Target, a helix-turn-helix transcriptional regulator from Spirochaetales (possibly one domain of it): MSYQKDFIANLKYYRSQKGYSQAKLAEACNCQPGTIGCIECGRQFPSFELLFKISDVLEINPADLFLRNASNSLFETRKIMQDEFVAYVENFVKEKF

Starting design, a 92-residue minibinder: SLEEFIRKLMSEIFALAEILEKARKLIKKIEKIIKKVKKKGKSKKNKKKIKELKELLKQVKDVAENLIEDIATTTELLEKAAKELEEEEKKQ

A model of the two together, with the target as the first chain:
Amino acid sequence: MSYQKDFIANLKYYRSQKGYSQAKLAEACNCQPGTIGCIECGRQFPSFELLFKISDVLEINPADLFLRNASNSLFETRKIMQDEFVAYVENFVKEKF
Amino acid sequence: SLEEFIRKLMSEIFALAEILEKARKLIKKIEKIIKKVKKKGKSKKNKKKIKELKELLKQVKDVAENLIEDIATTTELLEKAAKELEEEEKKQ
């Protein structure tokens, strides 16, 4: 499906936000030095075990790597904001209408 | 572990689905209110209320669409992870 483009963009973003080079992230995930580079150039997709290690090292929810838009909004933040917005509109409508 | 990853994805899908249901119920409620205001006539006050309600309706529908997309993406990933786990268990 189309989630691979968003995955690569998100991985680059969160890795950079934490100050990791590709090699440094590979070392932190205990994988071969070139592995992150291959993933980010689109030559391979990580095993799900490696994906979990990457998300743990970057301190993100694994789902953050697969958000459809490249806005790089955190999944948990988006979820909370959307829930709060729906509740706000419900109360607003209840009070005014 | 792959099993832990799958459980995390399932938990996130459930949480998103709860928010989506809230949004869908709110959409129906706003649509009913718009119909009630339309029955009251076409005064300037009622036209302003309808415009405000339609704007809110659009915003809640946009949130619902984003939730549907996030659920679809997470479900696709869950399906791939579940298939990989099933294949690993067959090799044992």

The site is mostly helical. The binder's two helices run from a hydrophobic patch around target F48, F52 and P62, past a charged stretch with R68, R78 and D83, to a second patch spanning F85 to F97. All structures and binding effects here are predictions, not measurements. Each candidate is made from, and compared with, the best design so far.

Q59->L is predicted to be damaging. The glutamine, in helix 2, rests against target F85. Leucine might seem a natural partner for that ring, but the complex can no longer be modelled reliably, so the cause is unclear.

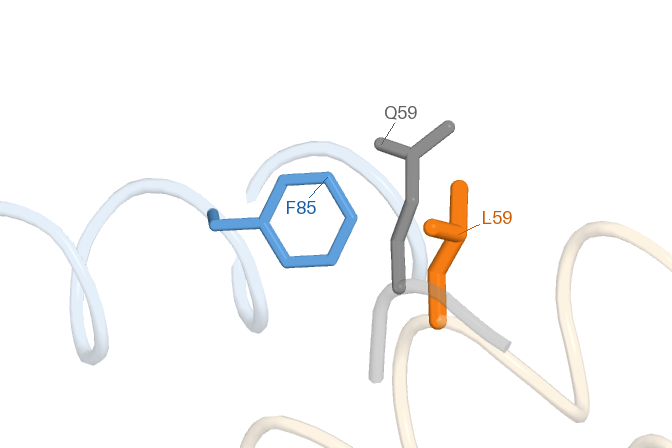
Q59->L beside target F85, with the old side chain gray, the new one orange and the target blue. In every panel, a dashed line is a polar contact in that particular model; some don't hold up in repeat predictions, and the text doesn't count them.

K29->F leaves predicted affinity about level. The helix 1 lysine only grazes target K94, whereas phenylalanine lies against V93 and K94. The added contact brings no clear gain, and K29 stays.

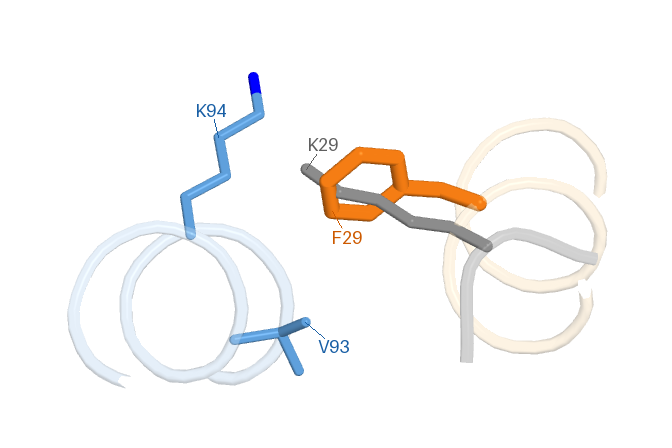
K29->F with target V93 and K94.

F5->L is predicted to be tolerated. Near the start of helix 1, the smaller side chain keeps target F48 and P62 but loses L51. The change is not adopted.

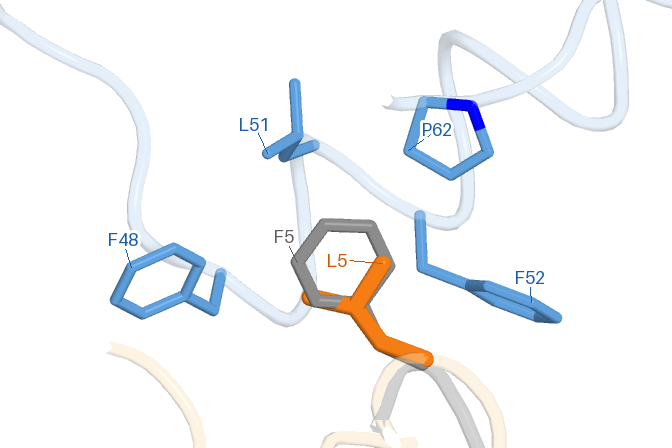
F5->L with target F48, L51, F52 and P62.

A81->G with E84->R is disfavored by the calculation. Both original residues sit in helix 2 against target F48, and the candidate has no dependable placement. Glycine may loosen the helix, though the charge reversal could also be responsible.

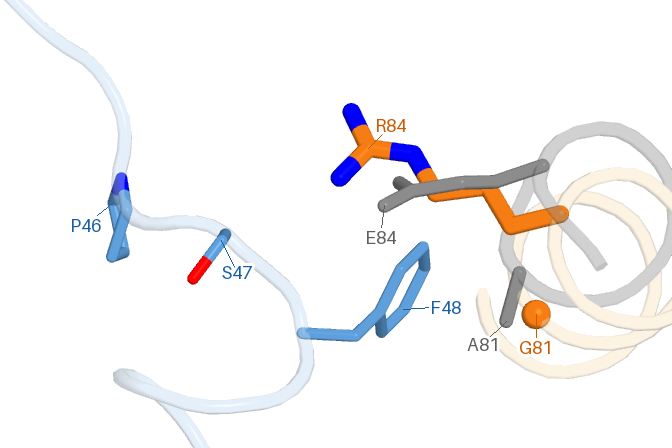
E84->R and A81->G with target P46, S47 and F48.

I30->W with Q59->F scores about even with the starting design and is set aside. Tryptophan adds target V89 to its V93 contact, and phenylalanine adds T77 to F85. Elsewhere, binder E12 loses its salt bridge to target K79, so gains and losses may cancel.

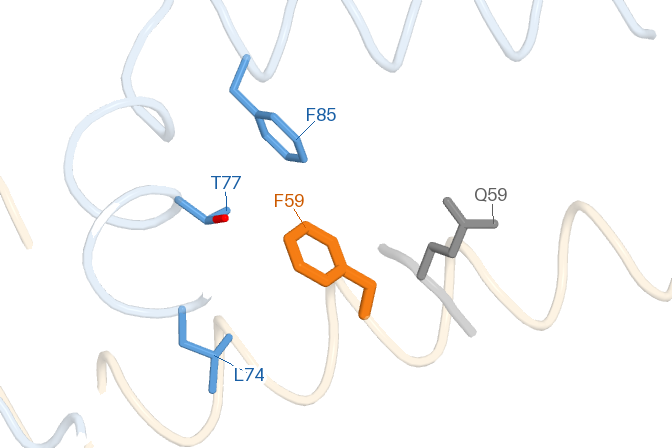
Q59->F with target L74, T77 and F85.

E69->Q makes little difference to predicted affinity. In helix 2, a salt bridge to target R68 becomes a hydrogen bond, suggesting that a neutral polar partner suffices. E69 remains.

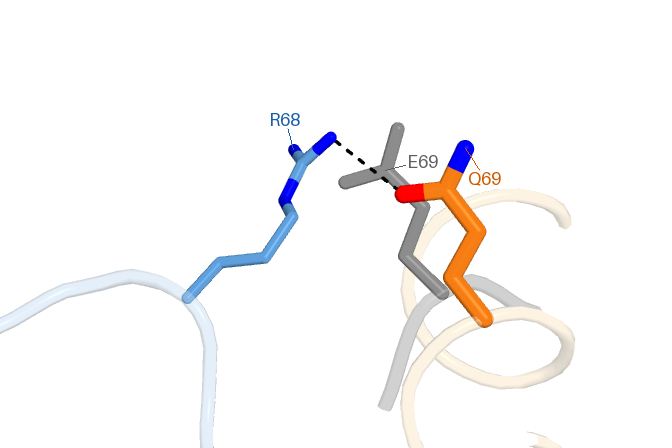
E69->Q with target R68.

With L9->F and I19->V, both in helix 1, predicted affinity rises. L9 has no steady target contact, but F9 reaches P62, A63 and F66. Valine keeps target D83 and gives up K79. The ring plausibly fills unused hydrophobic space, although the changes are not tested separately. Both are carried forward.

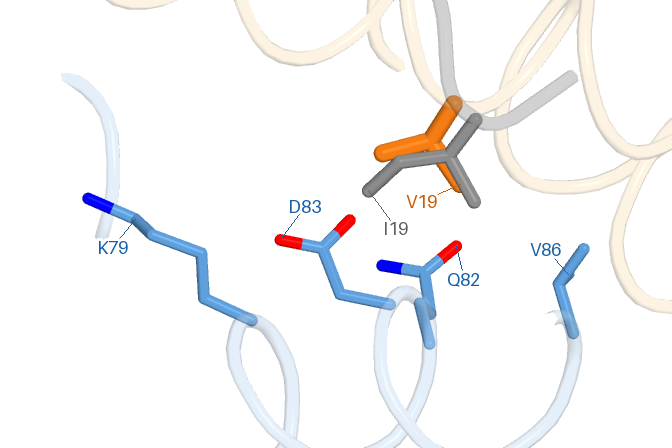
I19->V with target K79, Q82, D83 and V86.

F9->H with L26->I scores far below the best design so far, and no reliable binding arrangement emerges. Histidine puts a polar ring where F9 meets target P62, A63 and F66. Isoleucine branches closer to the backbone where L26 meets V86, V89 and E90. Either could spoil the fit.

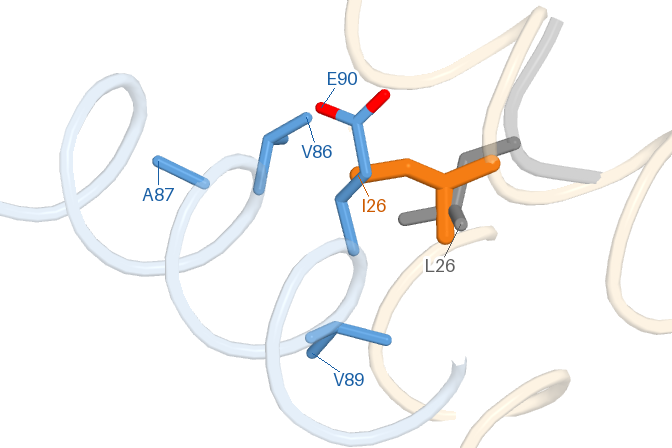
L26->I, overlaid on the earlier design's pose, with target V86, A87, V89 and E90.

E4->R with K8->Y is inferior by the score. Arginine still touches target F52, and tyrosine lies against F52, N61 and P62, but the backbone hydrogen bond between position 8 and N61 disappears. Binder F9 also loses P62, and D70 its hydrogen bond to the target R68 backbone, hinting at poorer seating.

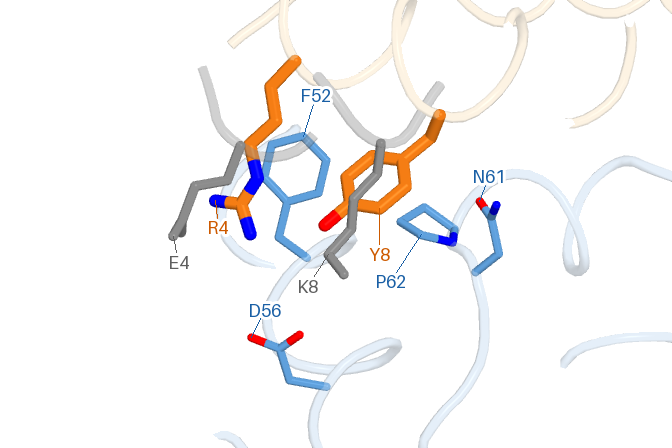
K8->Y and E4->R with target F52, D56, N61 and P62.

F5->L, tried again with F9 and V19 present, is favored by the calculation and kept. Leucine retains target F48, F52 and P62 and drops L51, while binder F9 loses F66. These contacts do not explain the gain. Perhaps a smaller residue sits more easily one turn from F9's ring, which would account for the earlier neutral result.

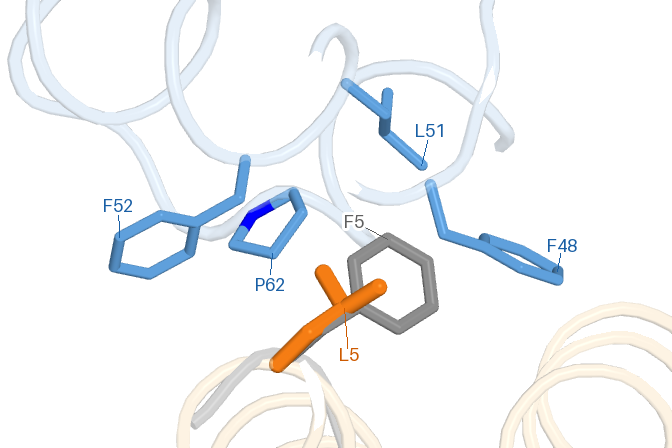
F5->L with target F48, L51, F52 and P62.

V63->F leaves the score essentially unchanged. This helix 2 position keeps target Q82 and F85 and gains V86, but binder L16, V19 and Q59 lose contacts. The bulk appears only to redistribute the packing, and V63 stays.

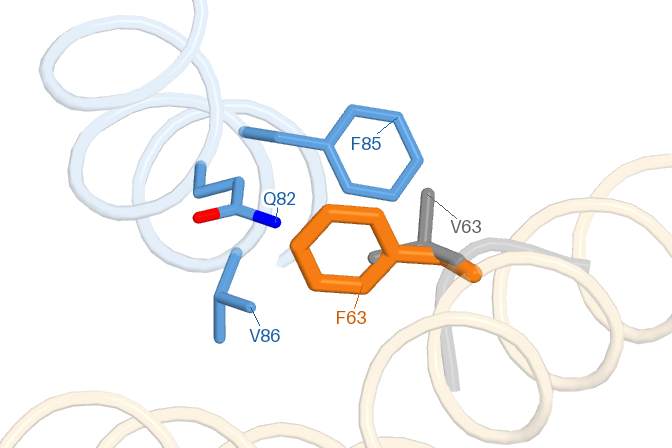
V63->F with target Q82, F85 and V86.

Predicted affinity falls sharply for L53->V with E69->S, and the binder's position becomes uncertain. L53 had met target F97, and E69 had paired with R68. Shorter side chains may reach neither, but the loss cannot be assigned to one change.

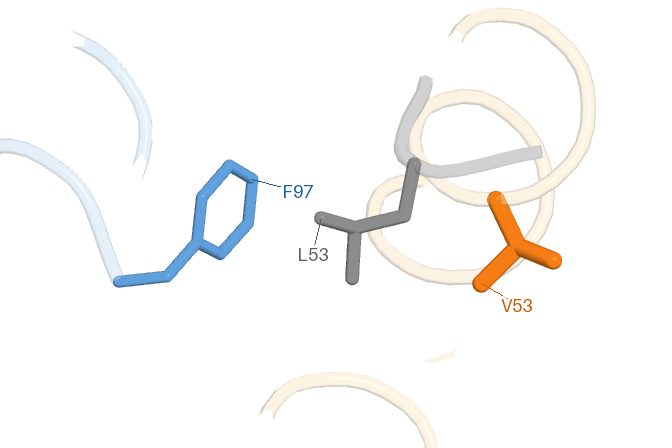
L53->V, overlaid on the earlier design's pose, with target F97.

V19->I with E69->D is predicted to be tolerated, without being adopted. Isoleucine touches target D83 as valine does, and aspartate preserves the salt bridge to R68. These conservative changes leave the contacts much as they were.

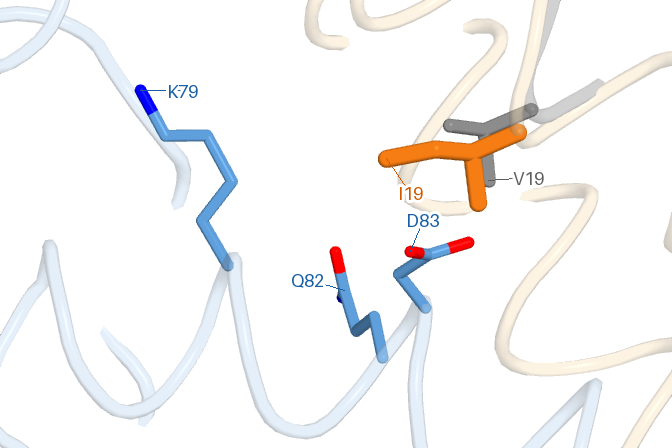
V19->I with target K79, Q82 and D83.

L2->G with L16->T scores below the best design so far. Glycine gives up the contact with target F48, and threonine only brushes K79, against which leucine had rested. Both changes remove hydrophobic surface from helix 1 and favor a helix less, so either may contribute.

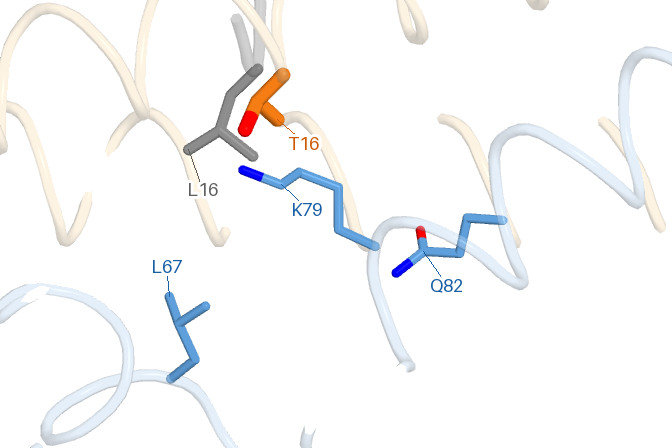
L16->T with target L67, K79 and Q82.

K22->D is predicted to be advantageous and is carried forward. It removes a helix 1 salt bridge to target D83, and the aspartate merely skims M81. The binder shifts, however: L16 and V19 leave target K79 and D83 for L74, and E18 forms a salt bridge with target R78. The gain probably comes from this new seating, perhaps prompted by repulsion from D83.

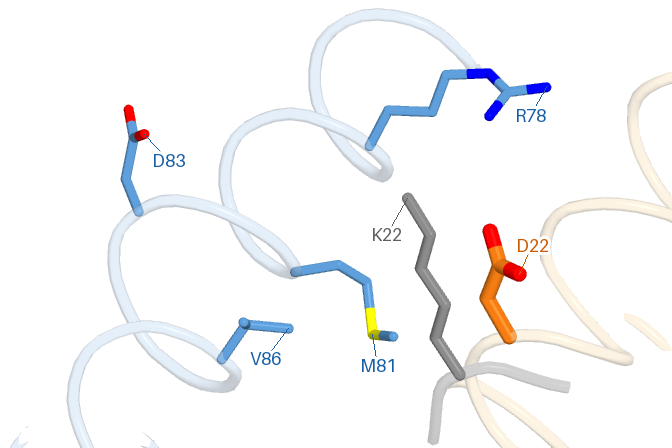
K22->D with target R78, M81, D83 and V86.

Binder L67->Y is strongly disfavored by the calculation. The helix 2 leucine has only slight contact with target L74, and tyrosine has equally little with R78 and Q82. Meanwhile binder E18 loses its R78 salt bridge, V19 loses L74 and E12 loses its packing against N61. The larger ring may disturb how helix 1 lies on the target.

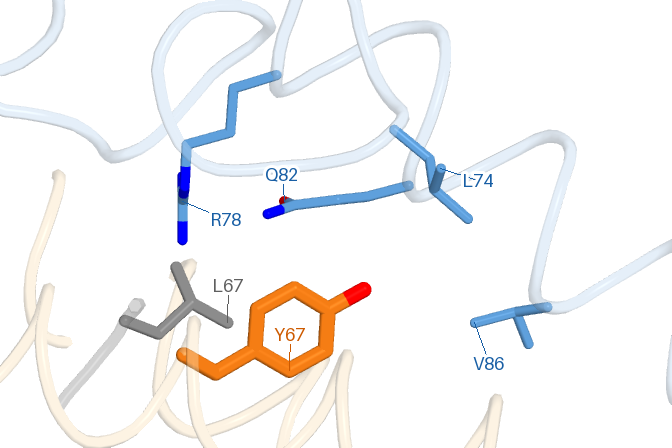
Binder L67->Y with target L74, R78, Q82 and V86.

E4->A has no clear effect on predicted affinity. Alanine still touches target F52, so the acidic group seems dispensable here. E4 is retained.

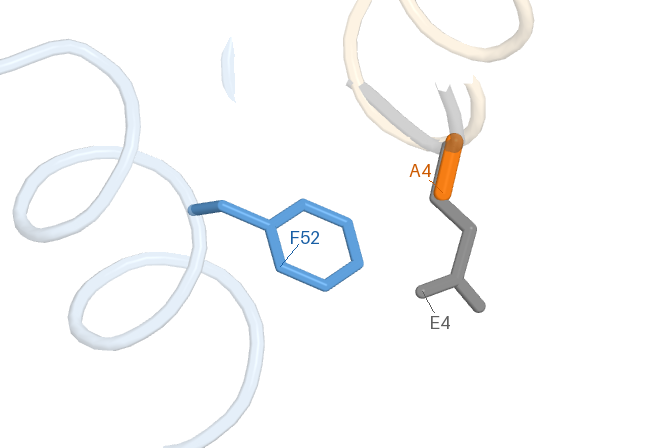
E4->A with target F52.

A15->G with L56->F is superior by the score, and both changes are kept. In helix 2, phenylalanine adds target V89 to leucine's contacts with F85 and Y88. Glycine, like alanine, only grazes L74 and R78. Binder E12 gains a hydrogen bond to target N61 and contact with L74, and L16 reaches target L67. Fuller aromatic packing or a closer approach of helix 1 could explain the gain.

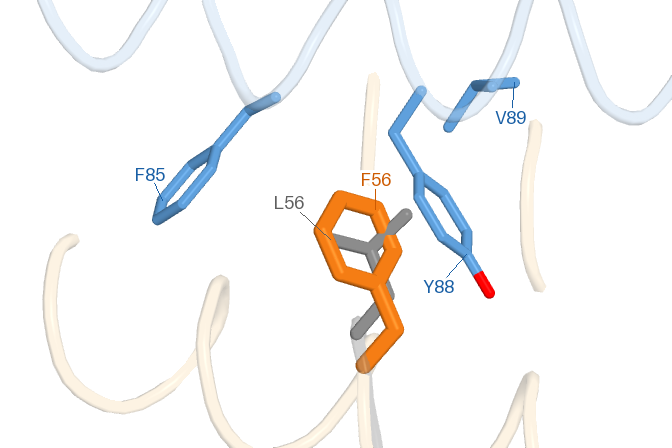
L56->F with target F85, Y88 and V89.

This candidate is the best overall. It carries F5->L, L9->F, A15->G, I19->V, K22->D and L56->F, scores far above the starting design, and has a confidently predicted interface.

Final design: SLEELIRKFMSEIFGLAEVLEDARKLIKKIEKIIKKVKKKGKSKKNKKKIKELKEFLKQVKDVAENLIEDIATTTELLEKAAKELEEEEKKQ

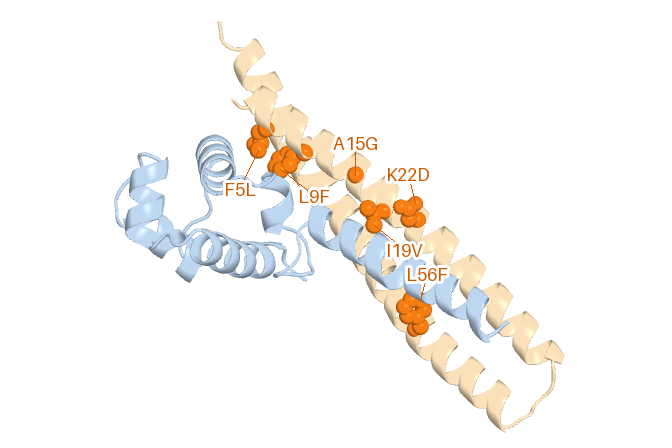
The final complex, with the target pale blue, the binder pale orange and side chains that differ from the start as orange spheres.

The predictions favor a binder that covers both hydrophobic patches. Around target F48, F52, P62 and A63, they favor leucine at binder positions 2 and 5 and phenylalanine at 9, with A81 and E84 against F48. Along target F85, Y88, V89 and F92, binder L26, I30, I33, L53 and F56 supply nonpolar side chains.

Between the patches, binder L16 and V19 cover target L67, L74 and M81. Polar contacts complete the interface: binder K8 and E12 with target N61, E18 with R78, and E69 and D70 with R68. Aspartate is preferred to lysine at position 22, while position 69 tolerated glutamine or aspartate in earlier designs.

The calculation argues against tyrosine at binder position 67 and leucine at 59. Shrinking the leucines at 2, 16 or 53, or placing histidine at 9, also looks risky, though each was tried only alongside another change. Extra aromatic bulk at 29, 30 or 63 offers no predicted gain in the designs tried.